# Fitting a minibinder to a phage tail terminator protein

The target, a phage tail terminator family protein from Tyzzerella: MIASIIKAITYTIKSEFEDIDVNSTDIDAGYNLPCFFIKIDSIKTEKMSTKIDTLYIVLEIIYVCENEKENQTECFRVSEILKNILLEKPIRVGEDISFQIYEDSLDIGDDYVSLTCDIEMNLIKDIEENLDYMEDIIIK

The starting binder, 72 residues long: GRHYEIDITALPPEVQRRIVKVARQNVHGLSAKEFLEIVIDLANSYAEEVGEPELSEAEIEALRRSLVELNN

Here is the predicted structure of the unmutated complex.
């Protein structure tokens, strides 16, 4: 599940930044600038019910600028795009699940942007694959 | 498409919040039957958590009857 969430976020970033690498923070060397990093800060799982575990993730999305002269303008631009593509609508994981990212904080430095994100996901046990899935449900 | 509604107003507010989260995240991976099973599971797990009885057969049947497919 974690790898799939990271992949979904990476694909979403790449939709607007296709020529910019998205790396994990465990890369020691060999990355190009500008680039993104995705860093997992914490993972917690709670048993919600017999059928449901709830996954709580805190992660950071970090953009590092290349050009010192216009970095502040670039960082503001990147931060606006990130908020638009990540925070305003649900992100799909595969065909069956979507999640909403919530902003915990945004730090805009001289040559970087760091967006700290909260993710909450319900992991449902023992779901059968079938063709009879709902399109929506209205809850009264 | 397969559009549904369900009436959960008889359930505790915390159970309602948990159900709404599942609906938002997982509706496209669940049949209506599976969703009802999850509603019952969340209600009964919460009841155990707070020291109250599980749903009665009548309460389960009321939930089942409230789950209807919408035609328009």
């Amino acid at each position: 599940m974690i790898a799939s969430i990271i992949k979904a976020i990476t694909y979403t970033i790449k939709s607007e930044f296709e020529d910019i690498d998205v790396n994990s923070t465990d890369i020691d060397a060999g990355y190009n600038l500008p680039c993104f990093f995705i860093k997992i800060d914490s993972i917690k799982t709670e048993k919600m019910s017999t059928k449901i575990d709830t996954l709580y993730i805190v992660l950071e999305i970090i953009y590092v600028c290349e050009n010192e002269k216009e970095n502040q303008t670039e960082c503001f631009r990147v931060s606006e795009i990130l908020k638009n593509i990540l925070l305003e609508k649900p992100i799909r994981v595969g065909e069956d699940i979507s999640f909403q990212i919530y902003e915990d904080s945004l730090d805009i430095g001289d040559d970087y942007v760091s967006l700290t994100c909260d993710i909450e996901m319900n992991l449902i046990k023992d779901i059968e694959e079938n063709l009879d899935y709902m399109e929506d449900i209205i809850i009264k | 498409g397969r559009h549904y509604e369900i009436d959960i107003t008889a359930l505790p507010p915390e159970v309602q919040r948990r159900i709404v989260k599942v609906a938002r995240q997982n509706v496209h991976g669940l049949s209506a039957k599976e969703f009802l099973e999850i509603v019952i599971d969340l209600a009964n797990s919460y009841a155990e958590e707070v020291g109250e009885p599980e749903l009665s057969e009548a309460e389960i049947e009321a939930l089942r009857r409230s789950l209807v497919e919408l035609n328009n």

The site spans the target's strand and loop residues near Met48–Tyr56, Asp96–Ser98 and Glu120–Ile124, and its tail through Lys140. The binder meets it with an N-terminal strand and two helices. Nothing here is measured: every structure and change in binding is a computed prediction. All mutations are in the binder, each mutant starting from the working design, the best so far.

## Along the target's tail

Problem. Ile8, in a loop, rests on target Ile139, and Phe35, in the second helix, on target Met134 and Ile137. Would mutating Ile8 to Lys and Phe35 to His weaken predicted binding?

Solution. Yes, greatly, and no reliable bound structure emerges. Both mutations bring polar groups to a hydrophobic surface, so either could be responsible.

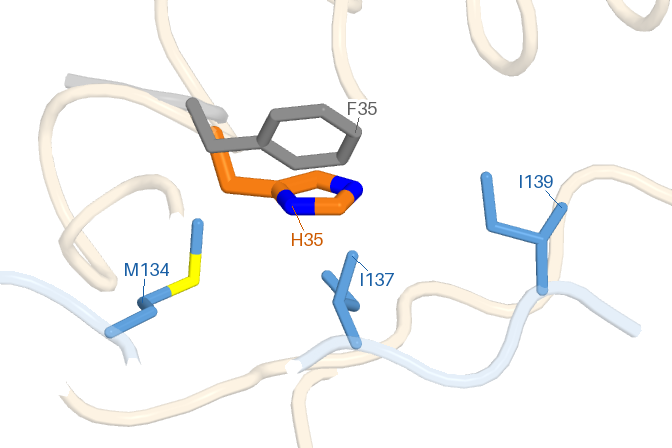
Phe35 to His, overlaid on the earlier design's pose near Met134, Ile137 and Ile139, with the old side chain gray, the new one orange and the target blue. In every panel, a dashed line is a polar contact in that particular model; the description keeps to bonds found in a majority of the models.

Problem. Gly29, ending the first helix, only grazes the target; Leu30, in the following loop, touches target Ile124 and Ile127. Is predicted binding lower or higher after mutating Gly29 to Arg and Leu30 to Ile?

Solution. Higher, and this becomes the working design. Arg29 reaches target Asp96 and Ile127, while Ile30 trades Ile127 for Met134. Arginine may fill unused space beside an acidic residue, though either mutation could supply the gain.

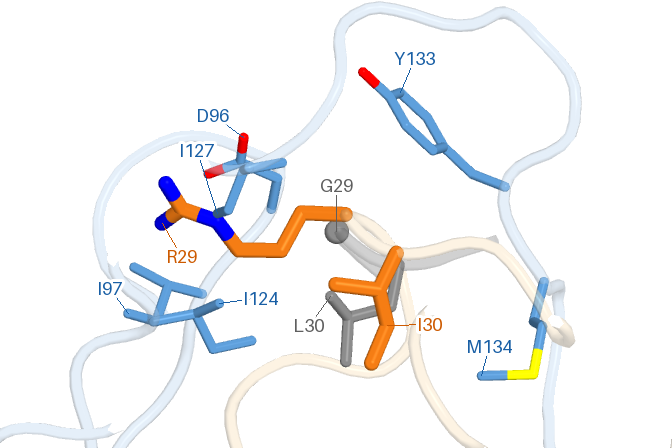
Gly29 to Arg and Leu30 to Ile, near target Asp96, Ile124, Ile127 and Met134.

Problem. Glu5, on the binder's strand, forms a salt bridge with target Lys140; Phe35 lies against Met134 and Ile137. Explain whether mutating Glu5 to Arg and Phe35 to Met gains or loses predicted affinity.

Solution. It loses affinity. Met35 keeps the same partners, but the salt bridge disappears. Placing a positive charge near lysine plausibly contributes.

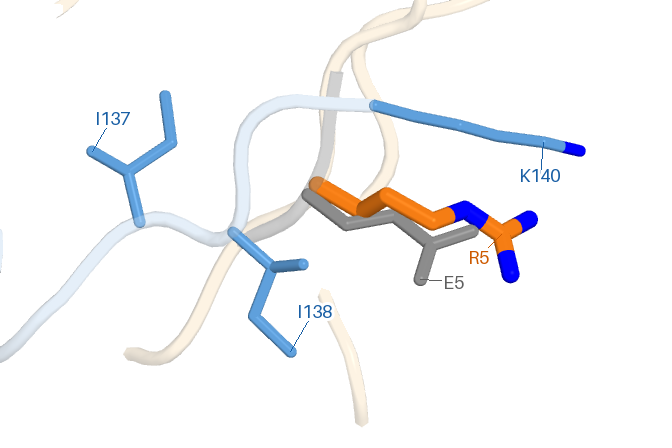
Glu5 to Arg, near target Ile137, Ile138 and Lys140.

## Where the helices meet the target

Problem. Ile30 touches target Ile124 and Met134. Asp41, in the second helix, hydrogen-bonds to target Ser49 and the backbone of Thr50 and Lys51. Following Ile30 to Met and Asp41 to Tyr, how does predicted binding compare with the working design's?

Solution. It is far worse, with no trustworthy pose. A bulky ring probably cannot replace a carboxylate holding this loop, although Met30 may also matter.

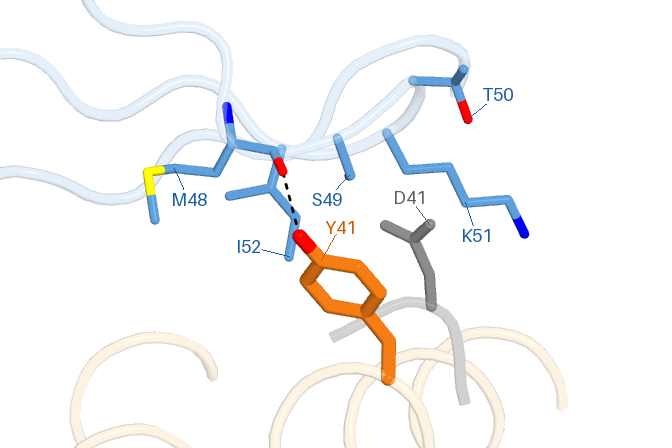
Asp41 to Tyr, near target Ser49, Thr50 and Lys51.

Problem. Ile6, on the strand, sits against target Ile137 and Ile139; Ala32, in the second helix, touches Met134. Would mutating Ile6 to Tyr and Ala32 to Leu weaken predicted binding?

Solution. Yes, greatly. Tyr6 retains the backbone pairing but loses Ile139, and Leu32 finds no new partner. Either larger side chain may fit poorly.

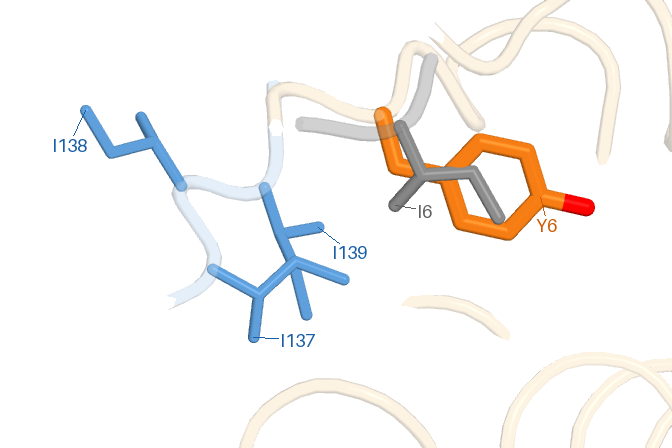
Ile6 to Tyr, near target Ile137 and Ile139.

Problem. In the first helix, Lys21 forms a salt bridge with target Glu120, and Val22 touches Asn122. Is predicted binding lower or higher after mutating Lys21 to Met and Val22 to Ile?

Solution. Higher, so both are carried forward. Met21 still lies against Glu120, and Ile22 extends to target Ile52. Binder Arg18 takes over the salt bridge and hydrogen-bonds to Asn122, so packing may improve without sacrificing charge pairing.

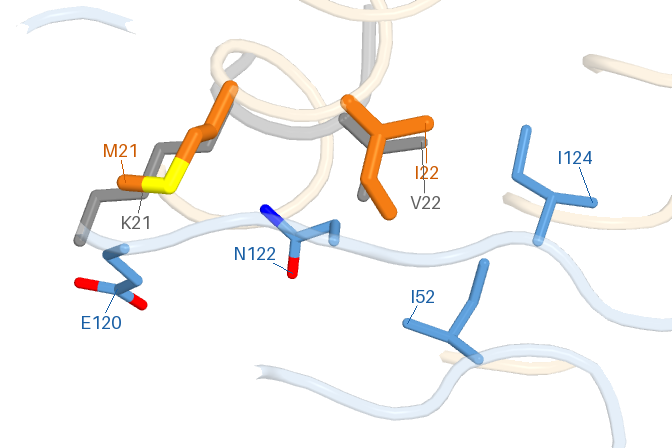
Lys21 to Met and Val22 to Ile, near target Ile52, Glu120 and Asn122.

Problem. Ile6 contacts target Ile137 and Ile139, while Ser31, between the helices, just brushes the tail. Explain whether mutating Ile6 to Glu and Ser31 to Leu gains or loses predicted affinity.

Solution. It loses a great deal. Leu31 reaches target Asn130, Asp132 and Tyr133, but Glu6 keeps only its backbone bonds, and binder Arg18 releases Glu120 and Asn122. A charge beside the isoleucines is probably costly.

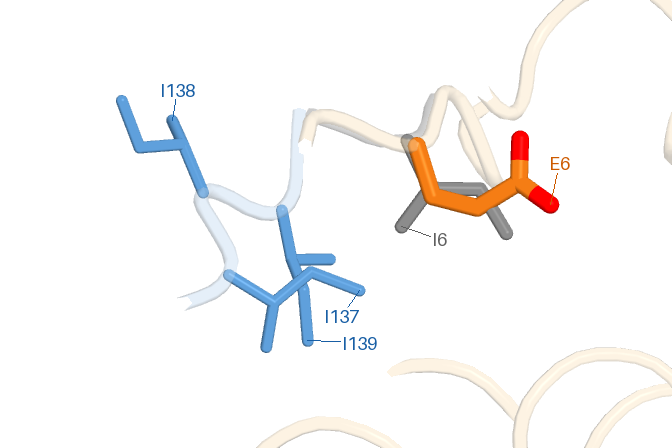
Ile6 to Glu, near target Ile137 and Ile139.

Problem. Gln25, in the first helix, hydrogen-bonds to target Ser98, Glu120 and Asn122; Ser31 makes little contact. Following Gln25 to Trp and Ser31 to Leu, how does predicted binding compare?

Solution. It is far worse, and the pose is unreliable. Tryptophan probably cannot reproduce the glutamine amide's bonds. However, Leu31 also appears in the previous mutant and may contribute to both losses.

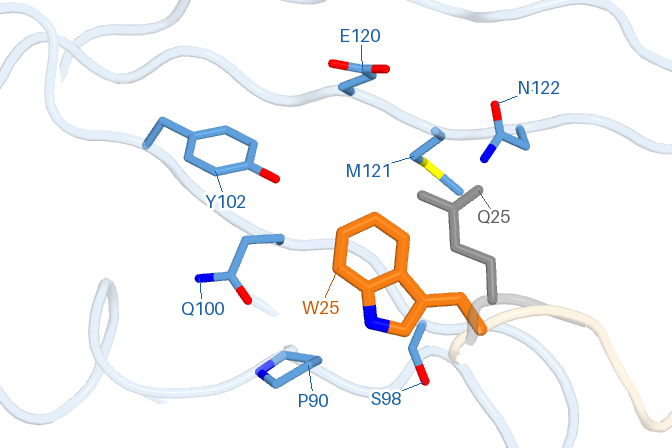
Gln25 to Trp, near target Ser98, Glu120 and Asn122.

## Around the acidic residues

Problem. His3, on the strand, hydrogen-bonds to target Glu135 and Asp136. Arg29 touches Ile97 and Ile127 and forms a salt bridge with Asp96. Would mutating His3 to Tyr and Arg29 to Phe weaken predicted binding?

Solution. Yes. Tyr3 stays against both acids without hydrogen bonds, and Phe29 touches Glu95 and Asp96 but neither isoleucine. Uncharged rings seem poor replacements for these polar interactions.

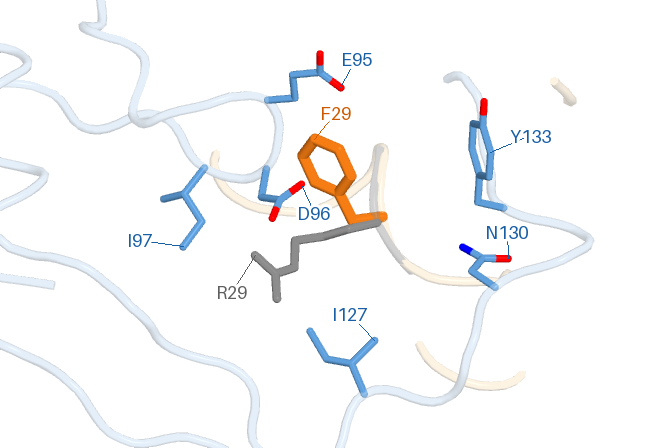
Arg29 to Phe, near target Glu95, Asp96, Ile97 and Ile127.

Problem. Arg2, just before the strand, bonds backbone to backbone with target Glu135; Arg29 pairs with Asp96. Is predicted binding lower or higher after mutating Arg2 to Tyr and Arg29 to Tyr?

Solution. Lower. Tyr2 adds packing against target Asp132 and Met134, but Tyr29 gives up the salt bridge and isoleucine contacts, which is the likelier cost.

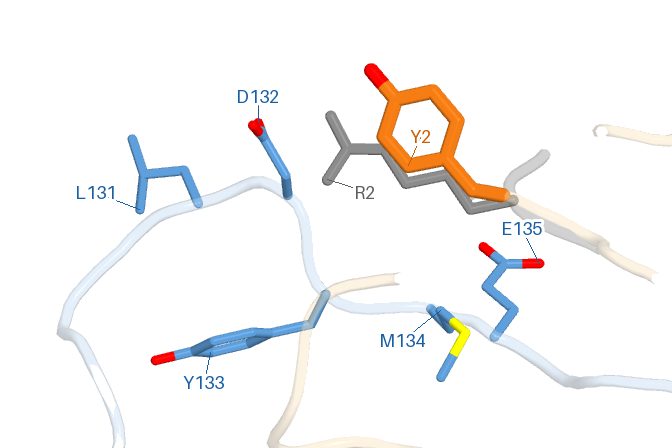
Arg2 to Tyr, near target Asp132, Met134 and Glu135.

Problem. His3 bonds to target Glu135 and Asp136. Asn26, in the first helix, touches Ile124 and hydrogen-bonds to the backbone of Asn122. Explain whether mutating His3 to Arg and Asn26 to His gains or loses predicted affinity.

Solution. It gains affinity and becomes the working design. Arg3 forms a salt bridge with Asp136, while His26 preserves asparagine's contacts and adds target Ile97. Either improvement could explain the result.

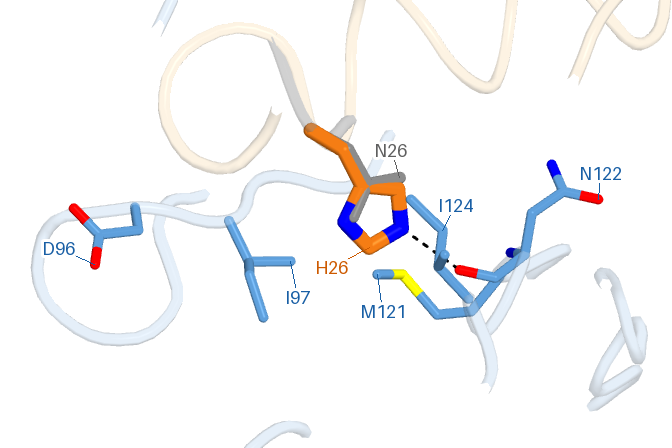
Asn26 to His, near target Ile97, Asn122 and Ile124.

Problem. Arg2 holds target Glu135 through its backbone; Val27, in the first helix, touches Met134 and Asp136. Following Arg2 to Tyr and Val27 to Leu, how does predicted binding compare?

Solution. It is comparable, so the working design stays. Tyr2 packs against target Asp132, Met134 and Glu135, and Leu27 adds Glu135 and Ile137, without evident benefit. Tolerance of Tyr2 here points to Tyr29 as the earlier liability.

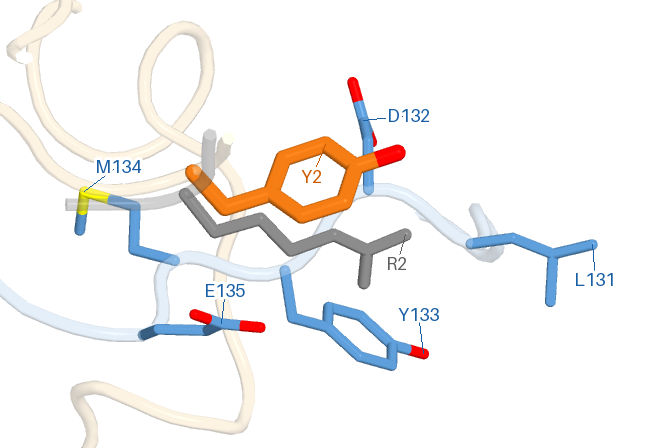
Arg2 to Tyr, beside target Asp132, Met134 and Glu135.

## The paired strand and the flanking helices

Problem. Ile6 lies against target Ile137 and Ile139; Asp41 bonds to the Ser49–Lys51 loop. Would mutating Ile6 to Tyr and Asp41 to Gly weaken predicted binding?

Solution. Yes. Tyr6 again misses Ile139, and Gly41 forfeits the loop's hydrogen bonds. Glycine may also destabilize the helix; the effects cannot be separated.

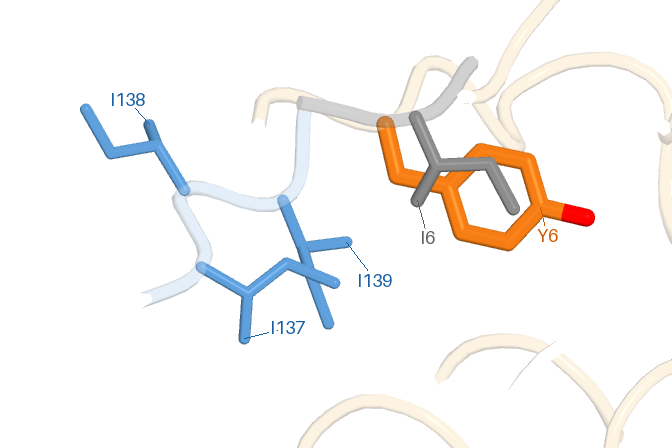
Ile6 to Tyr, beside target Ile137, Ile138 and Ile139.

Problem. Ile6 packs against the tail's isoleucines, and Val27 against target Met134 and Asp136. Is predicted binding lower or higher after mutating Ile6 to Leu and Val27 to Leu?

Solution. Neither; it is essentially unchanged, and neither mutation is kept. Leu27 again broadens its contacts. Leu6 loses its packing, but binder Phe35 now reaches Ile139, perhaps compensating. Lost contact at position 6 therefore cannot alone explain the tyrosine and glutamate mutants; shape and charge probably matter.

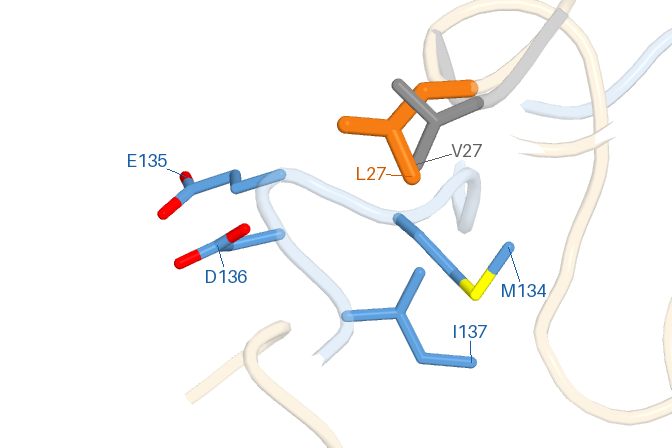
Val27 to Leu, near target Met134, Glu135, Asp136 and Ile137.

Problem. Ile6 touches target Ile137 and Ile139. Glu34, in the second helix, hydrogen-bonds to Asn130 and the backbone of Glu128, close to the latter's negative charge. Explain whether mutating Ile6 to Leu and Glu34 to Gln gains or loses predicted affinity.

Solution. Neither; affinity is conserved, and the working design stands. Leu6 behaves as before, and Gln34 scarcely meets the target. Relieved repulsion may offset the lost hydrogen bonds.

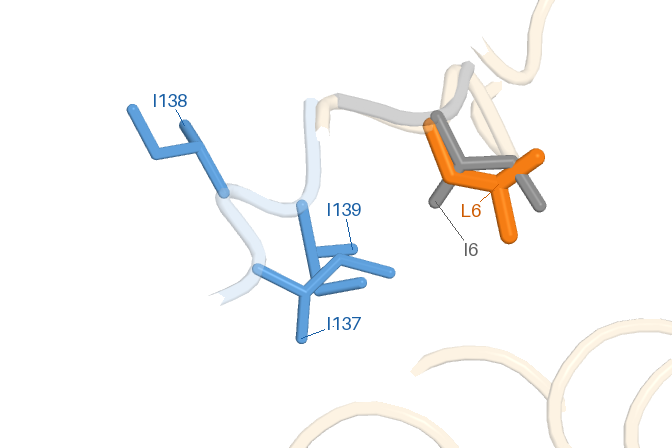
Ile6 to Leu, near target Ile137 and Ile139.

Problem. Val20, in the first helix, touches target Ile139; Asp41 holds the Ser49–Lys51 loop. Following Val20 to Phe and Asp41 to Thr, how does predicted binding compare?

Solution. It is far worse. Phe20 still meets Ile139, but Thr41 only skims the loop, and binder Arg18 loses bonds to Thr54, Glu120 and Asn122. Threonine probably lacks aspartate's reach and charge, and the ring may add crowding.

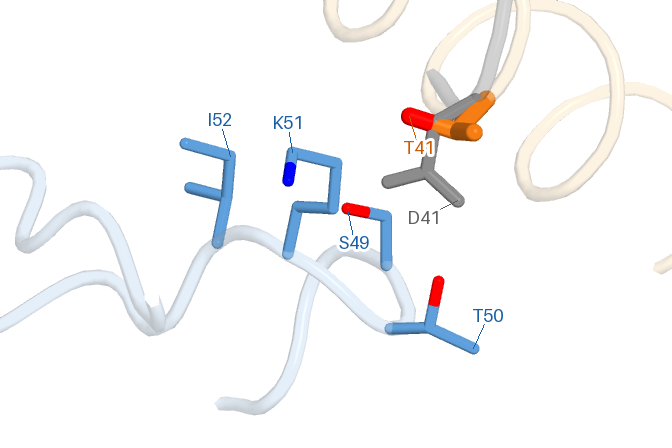
Asp41 to Thr, near target Ser49, Thr50 and Lys51.

Problem. Arg18, in the first helix, touches target Met48, hydrogen-bonds to Thr54, Tyr56 and Asn122, and pairs with Glu120. Phe35 rests on Met134 and Ile137. Would mutating Arg18 to Leu and Phe35 to Trp weaken predicted binding?

Solution. Yes, greatly. Trp35 keeps its partners, whereas Leu18 retains only Met48. Losing the polar network is the likelier cause, although tryptophan's bulk may contribute.

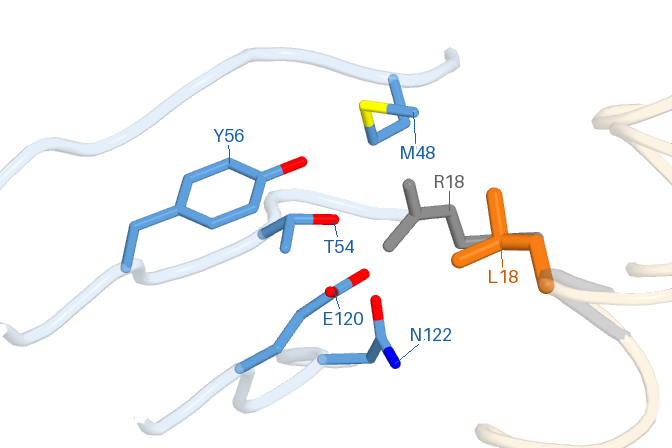
Arg18 to Leu, near target Met48, Thr54, Tyr56, Glu120 and Asn122.

## What the target asks of a binder

The best design carries Arg3, Met21, Ile22, His26, Arg29 and Ile30, and is predicted to bind far better than the start: GRRYEIDITALPPEVQRRIVMIARQHVHRISAKEFLEIVIDLANSYAEEVGEPELSEAEIEALRRSLVELNN

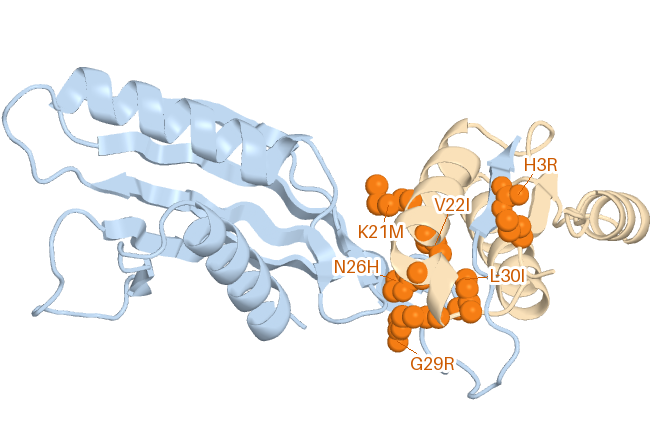
The final complex, with the target pale blue, the binder pale orange and the mutated side chains as orange spheres.

The predictions favor a binder strand paired with the target's tail, backed by hydrophobic side chains against Met134, Ile137 and Ile139: binder Ile6 (or leucine), Ile8, Val20, Ile30 and Phe35. Ile22 and His26 extend the packing to target Ile52 and Ile97.

They also favor polar anchors, with binder Arg18 at Glu120, Gln25 at Asn122 and Asp41 on the Ser49–Lys51 loop. Arg3 and Arg29 suit the neighborhoods of target Asp136 and Asp96, and Glu5 complements Lys140. Positions 2, 27 and 34 appear more forgiving.

Because every mutant carries paired changes, individual assignments remain inferences. The predictions argue against charges on the hydrophobic surface, aromatic rings at positions 6 and 29, leucine at 31, and surrendering a polar anchor.